# Side-chain changes in a minibinder against a pyrophosphokinase

The target is 2-amino-4-hydroxy-6-hydroxymethyldihydropteridine pyrophosphokinase from Aquificaceae.

Target sequence: MATVYLGLGSNVGDRISYILKAIEKLEEFLEIEKISTVYESKAWGFENQGNFLNFVLKAKTSLLPQELLLKIKKVEKEVGRKERFKWGPREIDIDILLYKDEVIRTKLLKVPHPFLEKRDFFVYPLLEIEPNVIHPIYRKPLKEFKPENTLKPFCCILKV

Starting binder: MEEIELELLDGTKIPAILNDENYLILPSGIIFKVKRKGDILIAFPLSKDGPELIMQIKRHTFIR

Computed backbone of the complex, before any changes:
């Protein structure tokens, strides 16, 4: 089974309910092992958008990268993601940050995520759950990139 | 009432009480409001020291 890291975000509506629904649906085909703190960050964009809730999860999967992408896109639709303008509000975003140590560059899928090392809402939650992770392209620890950190802890998700 | 052992990233273990009103209460007086869905709990800090603590909790601690 492959280790994968997903970034999740929500900035419209009942953000916590969308996140919980996404986790429930992801568990149908992923073995979720760790979930970071849920952080609040300002929306990327220039409209009056609400703040994002963001977190990262670590999971195991038997799916190939392209199969994983298709399943994730289905989850986004099922949670209620509506098509809007580019960079607009999202009920849920689910991004593949890493798939093992693979580098994948196809028309449909880029892994590592192109902004992995450039976004505080990817870097710091991922380092929370995997402090020694190596960036597969740069072949150095992700902790060395240090984007500006604007995150504020919002809540945590516990499995009982 | 449910007793839950929280484990921090440094290995420290903290006994906590989840009461019938969905408050998770620590011996230190730190309190979280809890929203439950199935076997998942969402813990929201209510005390001033809570936000710093939630970053230190292992997310799978409640399974054991």
């Amino acid at each position: 089974m492959a280790t994968v890291y997903l970034g999740l975000g929500s900035n419209v509506g009942d953000r916590i309910s969308y996140i919980l629904k996404a986790i429930e649906k992801l568990e149908e085909f992923l073995e979720i092992e760790k979930i970071s703190t849920v952080y609040e960050s300002k929306a990327w964009g220039f409209e009056n958008q609400g703040n994002f809730l963001n977190f990262v999860l670590k999971a195991k999967t038997s799916l190939l990268p392209q199969e994983l992408l298709l399943k994730i896109k289905k989850v986004e639709k099922e949670v209620g993601r509506k098509e809007r303008f580019k960079w607009g509000p999202r009920e849920i975003d689910i991004d593949i940050l890493l798939y093992k140590d693979e580098v994948i560059r196809t028309k449909l899928l880029k892994v590592p995520h192109p902004f992995l090392e450039k976004r505080d809402f990817f870097v710091y939650p991922l380092l929370e759950i995997e402090p020694n992770v190596i960036h597969p392209i740069y072949r150095k620890p992700l902790k060395e990139f240090k984007p500006e950190n604007t995150l504020k802890p919002f809540c945590c998700i516990l499995k009982v | 009432m449910e007793e839950i052992e929280l484990e921090l990233l440094d290995g420290t273990k903290i006994p906590a009480i989840l009461n019938d009103e969905n408050y998770l209460i620590l011996p230190s007086g730190i309190i979280f409001k809890v929203k439950r869905k199935g076997d998942i709990l969402i813990a929201f800090p209510l005390s001033k020291d809570g936000p710093e603590l939630i970053m230190q909790i292992k997310r799978h601690t409640f399974i054991r």

All structures and binding outcomes here come from computed models of the complex, with nothing measured.

## Phe62→Met

Phe62→Met is likely a wash against the parent, the best design so far, which here is the starting binder. Phe62, on the binder's last strand, rests against target Leu158 and Val160. Methionine instead meets target Ile23, Glu27, Ile32 and Ile35, while binder Asp39 and Met55 lose some packing. One greasy contact seems to substitute for another, and the parent stays.

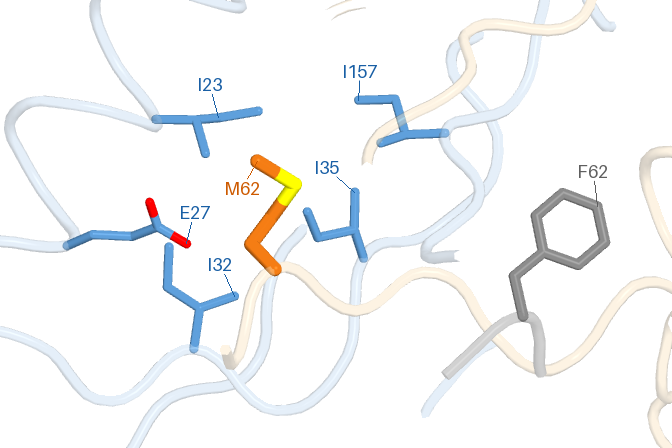
Phe62→Met near target Ile23, Glu27, Ile32 and Ile35, with the old binder overlaid on the new pose, the old side chain gray, the new one orange and target residues blue. Throughout, dashed lines are the polar contacts of just the one model drawn; only those that persist from model to model count as bonds in the text.

## Lys37→Arg and Asp39→Asn

On this prediction, Lys37→Arg with Asp39→Asn would make binding no different. Arginine, on the binder's fourth strand, preserves lysine's salt bridge to target Glu24 and its contact with target Leu20. In the following loop, asparagine removes a negative charge near target Glu27 and keeps the backbone hydrogen bond to target Val160. Any relief of repulsion brings no net gain, and neither change is kept.

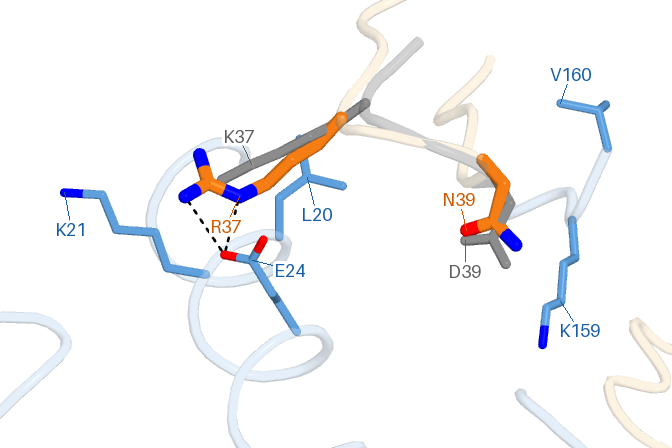
Lys37→Arg and Asp39→Asn beside target Leu20, Glu24, Lys159 and Val160.

## Asp39→Gly

Predicted binding, given Asp39→Gly, stays level. Glycine only grazes target Val160, giving up the backbone hydrogen bond and the contact with target Lys159. It also removes the charge near target Glu27, so the effects may cancel, or this loop position may matter little. Asp39 stays in the binder.

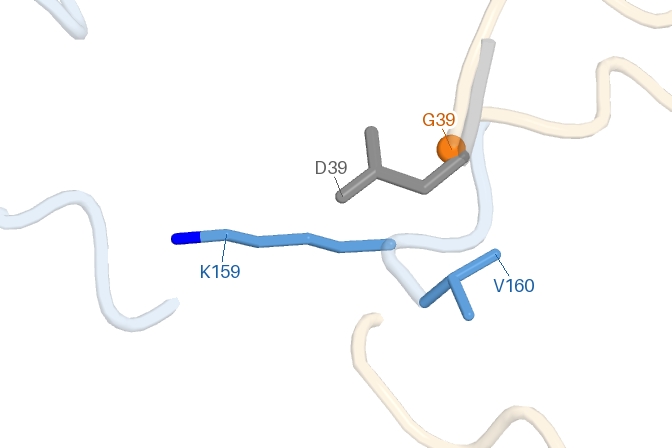
Asp39→Gly beside target Lys159 and Val160.

## Leu41→Val and Pro45→Ile

Together, Leu41→Val and Pro45→Ile greatly weaken modelled binding. Both lie on the binder's fifth strand, where Leu41 makes a backbone hydrogen bond to target Leu158 and touches target Val160, and Pro45 skims target Phe154 and Cys155. The mutant cannot be placed reliably on the target and is dropped. Strand pairing between the proteins may be disturbed, though neither change can be singled out.

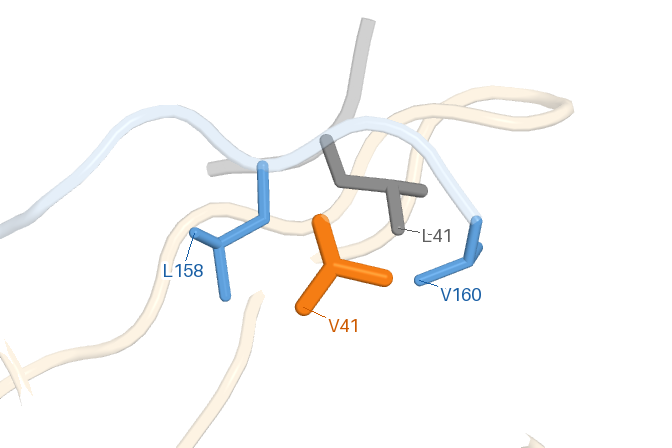
Leu41→Val with target Leu158 and Val160.

## Lys35→Val and Ile54→Pro

The Lys35→Val and Ile54→Pro substitutions are together neutral for predicted affinity. Valine, on the fourth strand, loses lysine's hydrogen bond to target Ser17. Proline, in the binder's helix, gives up isoleucine's fit against target Thr37, Pro153, Cys155 and Cys156. The binder shifts, however, and its Leu9 reaches target Lys34 and Glu128, which may compensate. The parent is unchanged.

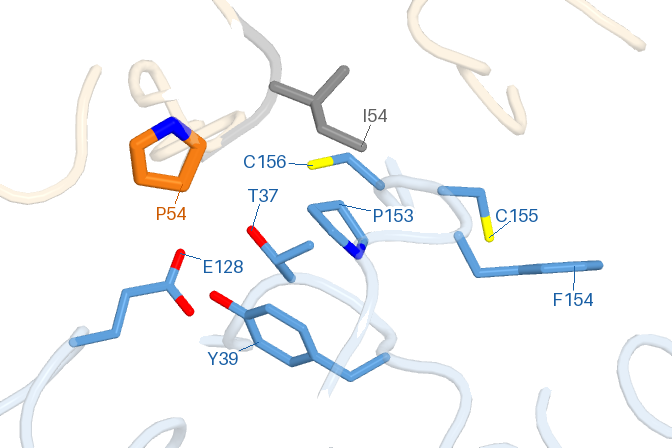
Ile54→Pro with target Thr37, Glu128, Pro153, Cys155 and Cys156.

## Ile40→Thr and His60→Ile

With Ile40→Thr and His60→Ile, the computed interaction is about as strong as before. Binder position 40, on the fifth strand, makes only glancing contact with either side chain. On the last strand, His60 hydrogen-bonds to the backbone of target Glu33, whereas isoleucine lies against target Leu158 and Val160. Binder Ile57 also reaches target Leu158, but other contacts lapse, including the hydrogen bond to target Ser17. The pair is not kept.

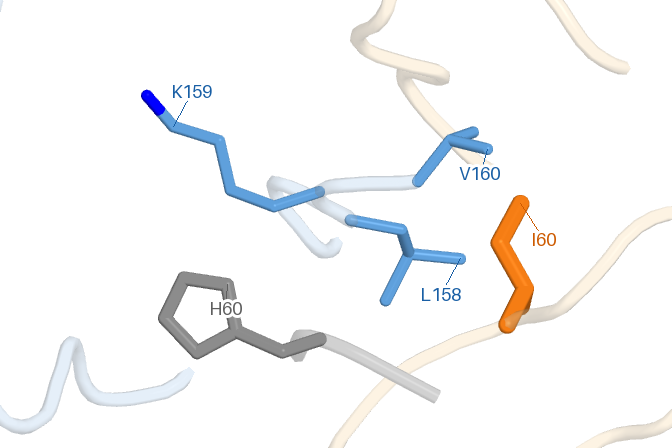
His60→Ile near target Leu158, Lys159 and Val160, with the old binder overlaid on the new pose.

## Pro51→Glu

Pro51→Glu is likely an improvement. This helix position touches target Pro153 before and after, and a few contacts disappear elsewhere, so the contacts do not explain the gain. Attraction to nearby target Lys152 is plausible, although this model shows no salt bridge between them. The mutant becomes the parent.

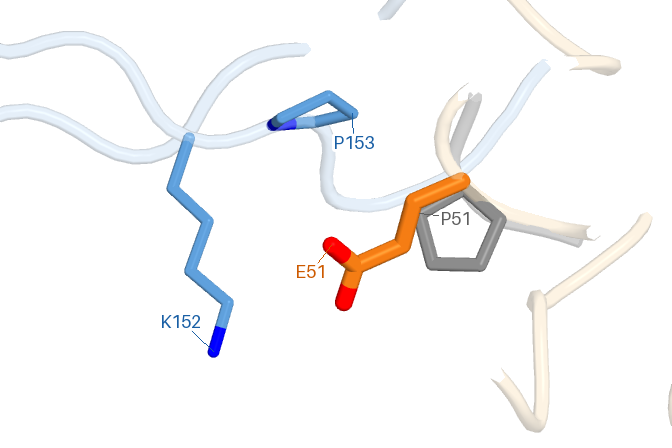
Pro51→Glu beside target Lys152 and Pro153.

## Ile42→His

On this prediction, Ile42→His would make binding far weaker. Ile42 reaches from the binder's fifth strand to a hydrophobic patch formed by target Leu20 and Cys155. With histidine, no dependable bound arrangement emerges. A wider, polar ring probably suits this patch poorly, and the change is discarded.

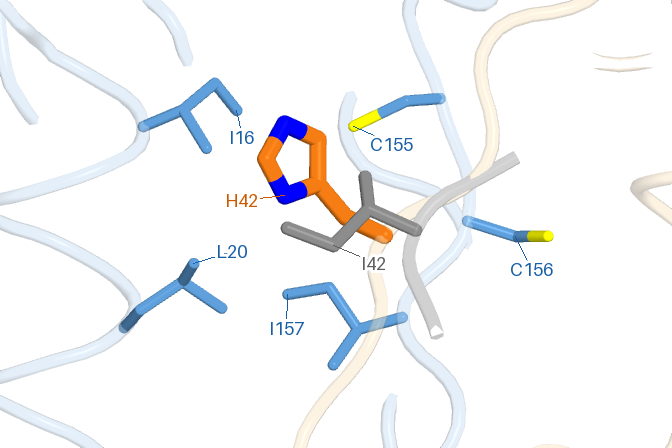
Ile42→His with target Ile16, Leu20, Cys155 and Ile157.

## Phe44→His

Given Phe44→His, expected binding drops. Both rings, two places further along the same strand, contact target Phe154 and Cys155. Since the partners are unchanged, the cost probably comes from setting a smaller, more polar ring against a nonpolar surface. The binder keeps Phe44.

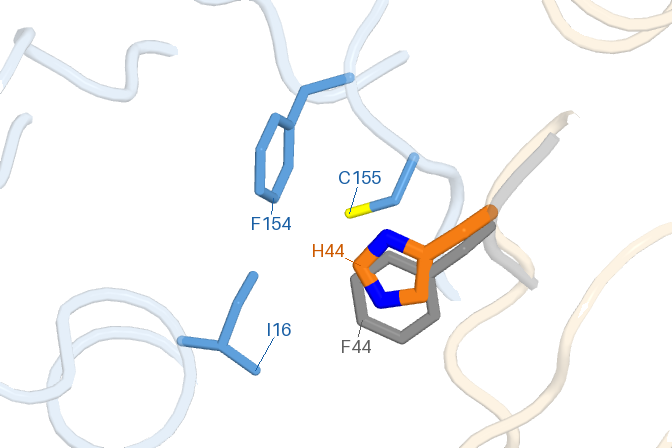
Phe44→His beside target Ile16, Phe154 and Cys155.

## Ala43→Trp and Phe62→Tyr

Ala43→Trp with Phe62→Tyr weakens predicted binding. On the fifth strand, tryptophan retains alanine's backbone hydrogen bond to target Cys156 and adds side-chain contact with that residue and target Leu158. Phe62 touches target Lys159 in this parent, and tyrosine adds target Ile23, Ile32 and Ile35. The added contacts do not explain the loss. Tryptophan may be too bulky, or tyrosine's hydroxyl poorly placed, and both are left behind.

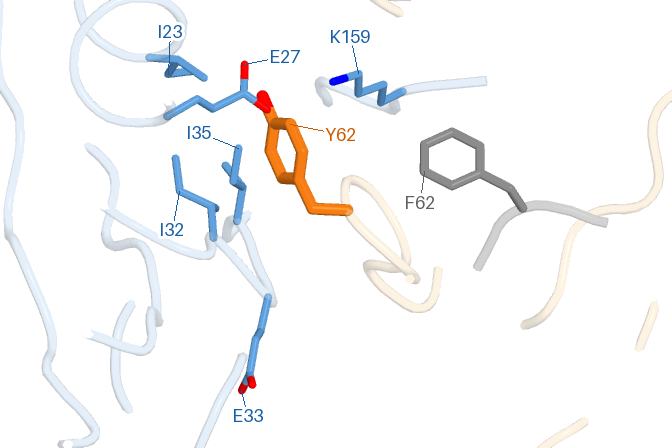
Phe62→Tyr near target Ile23, Ile32, Ile35 and Lys159, with the old binder overlaid on the new pose.

## Leu9→Lys and Ile42→Val

The Leu9→Lys and Ile42→Val substitutions enhance predicted affinity. Leu9, in a binder loop, has no consistent partner, while lysine brings a positive charge just within reach of target Glu128. Valine keeps isoleucine's contacts with target Leu20 and Cys155 and adds target Ile16, so a compact nonpolar residue appears to fit where histidine does not.

Binder Phe44 also regains target Ile16, the hydrogen bond to target Ser17 returns, and binder Asp39 forms a salt bridge with target Lys159. The credit cannot be divided, and both changes enter the parent.

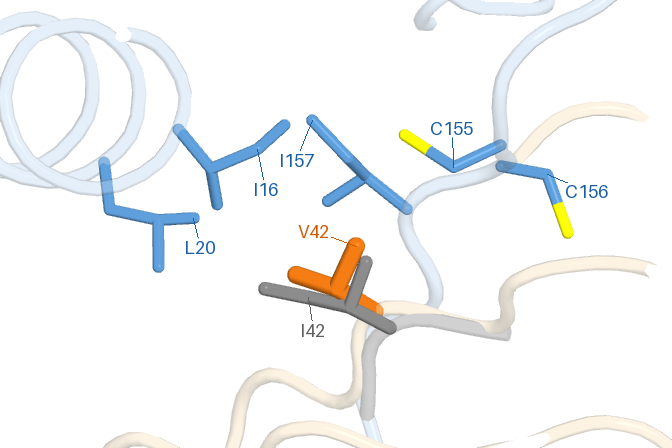
Ile42→Val among target Ile16, Leu20, Cys155 and Ile157.

## His60→Ile

Due to His60→Ile, the modelled interaction is reinforced. In this parent, histidine hydrogen-bonds to the backbone of target Lys159. Isoleucine trades that bond for hydrophobic contact with target Leu158, where binder Ile57 joins it, and binder Phe62 settles against target Val160. Binder Lys9 gains a salt bridge to target Glu128 as binder Asp39 loses its own.

Better coverage of the target's nonpolar C-terminal residues may explain the gain, and the change is kept. It was neutral alongside Ile40→Thr, so that companion or the earlier parent may have masked its value.

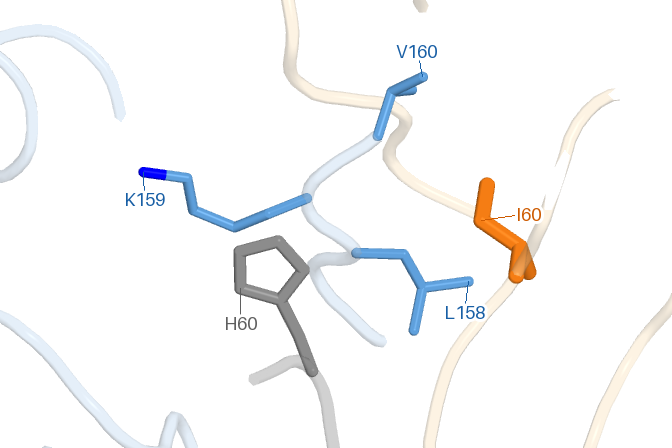
His60→Ile beside target Leu158, Lys159 and Val160, with the old binder superposed on the new pose.

## Asn19→Thr

Asn19→Thr is likely a wash. Neither residue, on the binder's second strand, makes lasting contact with the target, which probably accounts for the indifference. The parent stays.

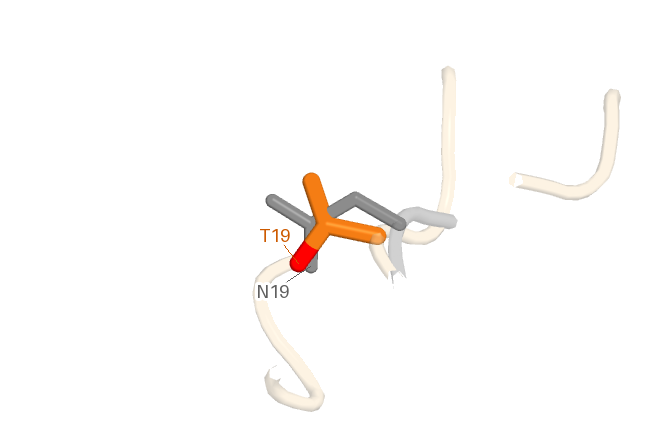
Asn19→Thr, with no target residue close enough to draw.

## Phe44→Glu and Phe62→Tyr

On this prediction, Phe44→Glu with Phe62→Tyr would make binding much weaker. Phe44 covers target Ile16, Phe154 and Cys155, whereas glutamate hardly reaches the latter two. Tyrosine keeps Phe62's contact with target Val160. A charge on the hydrophobic patch is the likelier culprit, in line with Phe44→His, but tyrosine has not been tested alone. Neither change is kept.

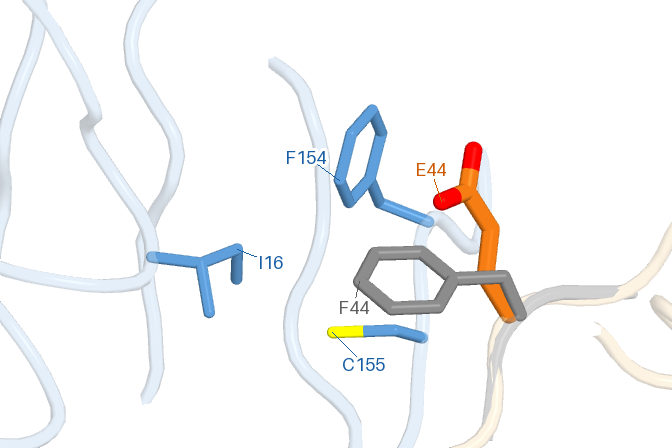
Phe44→Glu beside target Ile16, Phe154 and Cys155.

## Ala43→Leu

Computed binding, given Ala43→Leu, rises. Leucine preserves the backbone hydrogen bond to target Cys156 and adds side-chain contact with target Cys156 and Leu158, while binder Leu41 regains target Val160. Tryptophan reached the same residues in a mutant that fared worse, so moderate size may fit better, although that mutant had another parent and also carried Phe62→Tyr. Leu43 joins the parent.

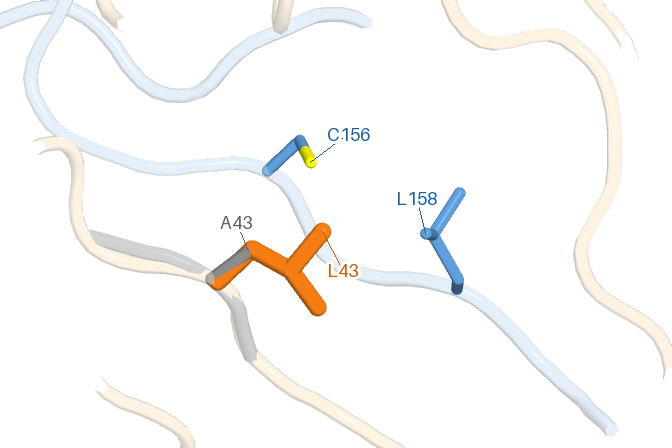
Ala43→Leu beside target Cys156 and Leu158.

## Met55→Phe and Ile57→Val

Met55→Phe with Ile57→Val sharply weakens predicted binding. Met55, in the binder's helix, lies across target Thr37, Tyr39 and Pro153, and phenylalanine loses the first of these. In the next loop, valine keeps Ile57's contact with target Leu158. A salt bridge that the parent now makes between binder Glu51 and target Lys152 also disappears. The rigid ring may unsettle the helix, though the shorter valine could contribute. Both are dropped.

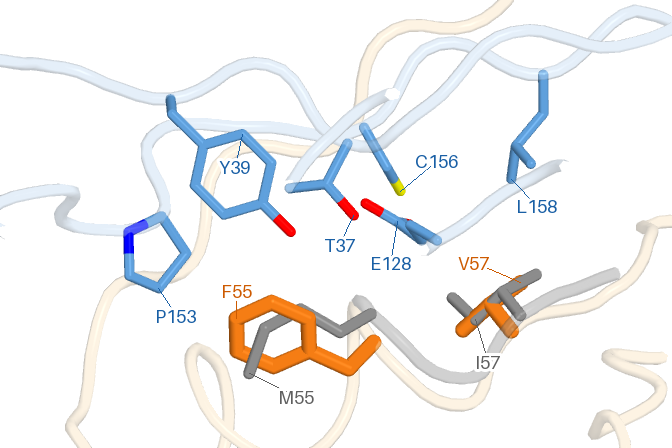
Met55→Phe and Ile57→Val with target Thr37, Tyr39, Pro153 and Leu158.

## Lys35→Leu

The Lys35→Leu substitution is neutral for expected affinity. Leucine gives up the hydrogen bond to target Ser17 and only brushes target Ile16 and Leu20. As with the mutant carrying valine here, that bond appears dispensable. The parent stays.

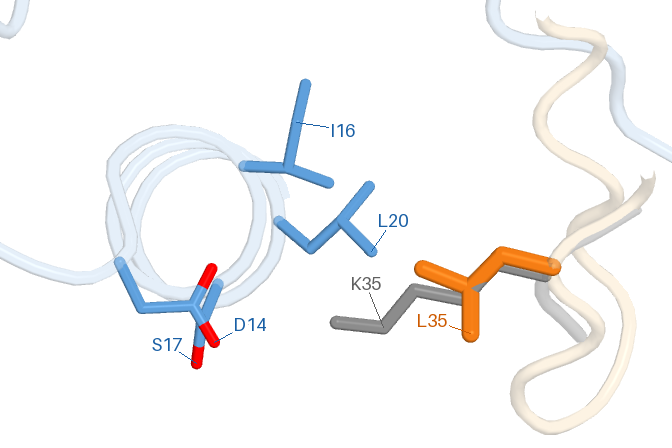
Lys35→Leu near target Ile16, Ser17 and Leu20.

## The final design

The best design carries Leu9→Lys, Ile42→Val, Ala43→Leu, Pro51→Glu and His60→Ile. It is predicted to bind far better than the starting binder, with a confidently modelled interface.

Final binder: MEEIELELKDGTKIPAILNDENYLILPSGIIFKVKRKGDILVLFPLSKDGEELIMQIKRITFIR

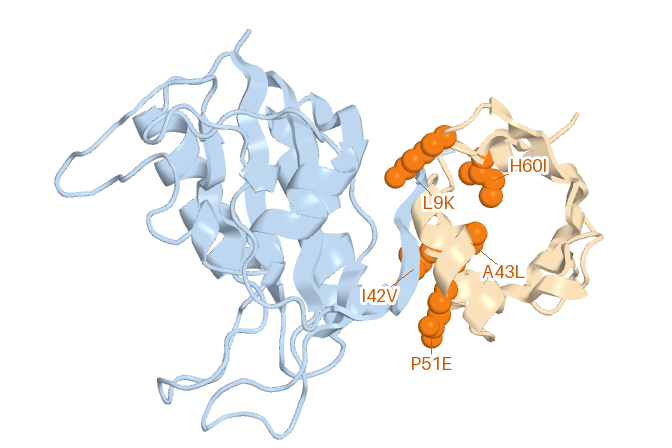
The whole final complex, with the target pale blue, the binder pale orange and side chains that differ from the start as orange spheres.

## What this target wants from a binder

The predictions favor a strand that pairs with the target's C-terminal segment, through backbone hydrogen bonds from binder positions 41 and 43 to target Leu158 and Cys156. Its side chains do best when nonpolar: leucines at 41 and 43, a compact aliphatic residue at 42 against target Leu20 and Cys155, and phenylalanine at 44 against target Ile16 and Phe154.

Around this core, they favor isoleucines at binder positions 57 and 60 covering target Leu158, and a flexible methionine at 55 across target Thr37, Tyr39 and Pro153. Complementary charges suit the rim, where binder Lys9, Lys37 and Glu51 meet target Glu128, Glu24 and Lys152, respectively. Binder positions 19, 35 and 39 tolerate the changes tried, and 62 accepts methionine.

The models argue against polar or charged residues at binder positions 42 and 44. They also disfavor three pairs whose members cannot be judged separately: Leu41→Val with Pro45→Ile, Ala43→Trp with Phe62→Tyr, and Met55→Phe with Ile57→Val.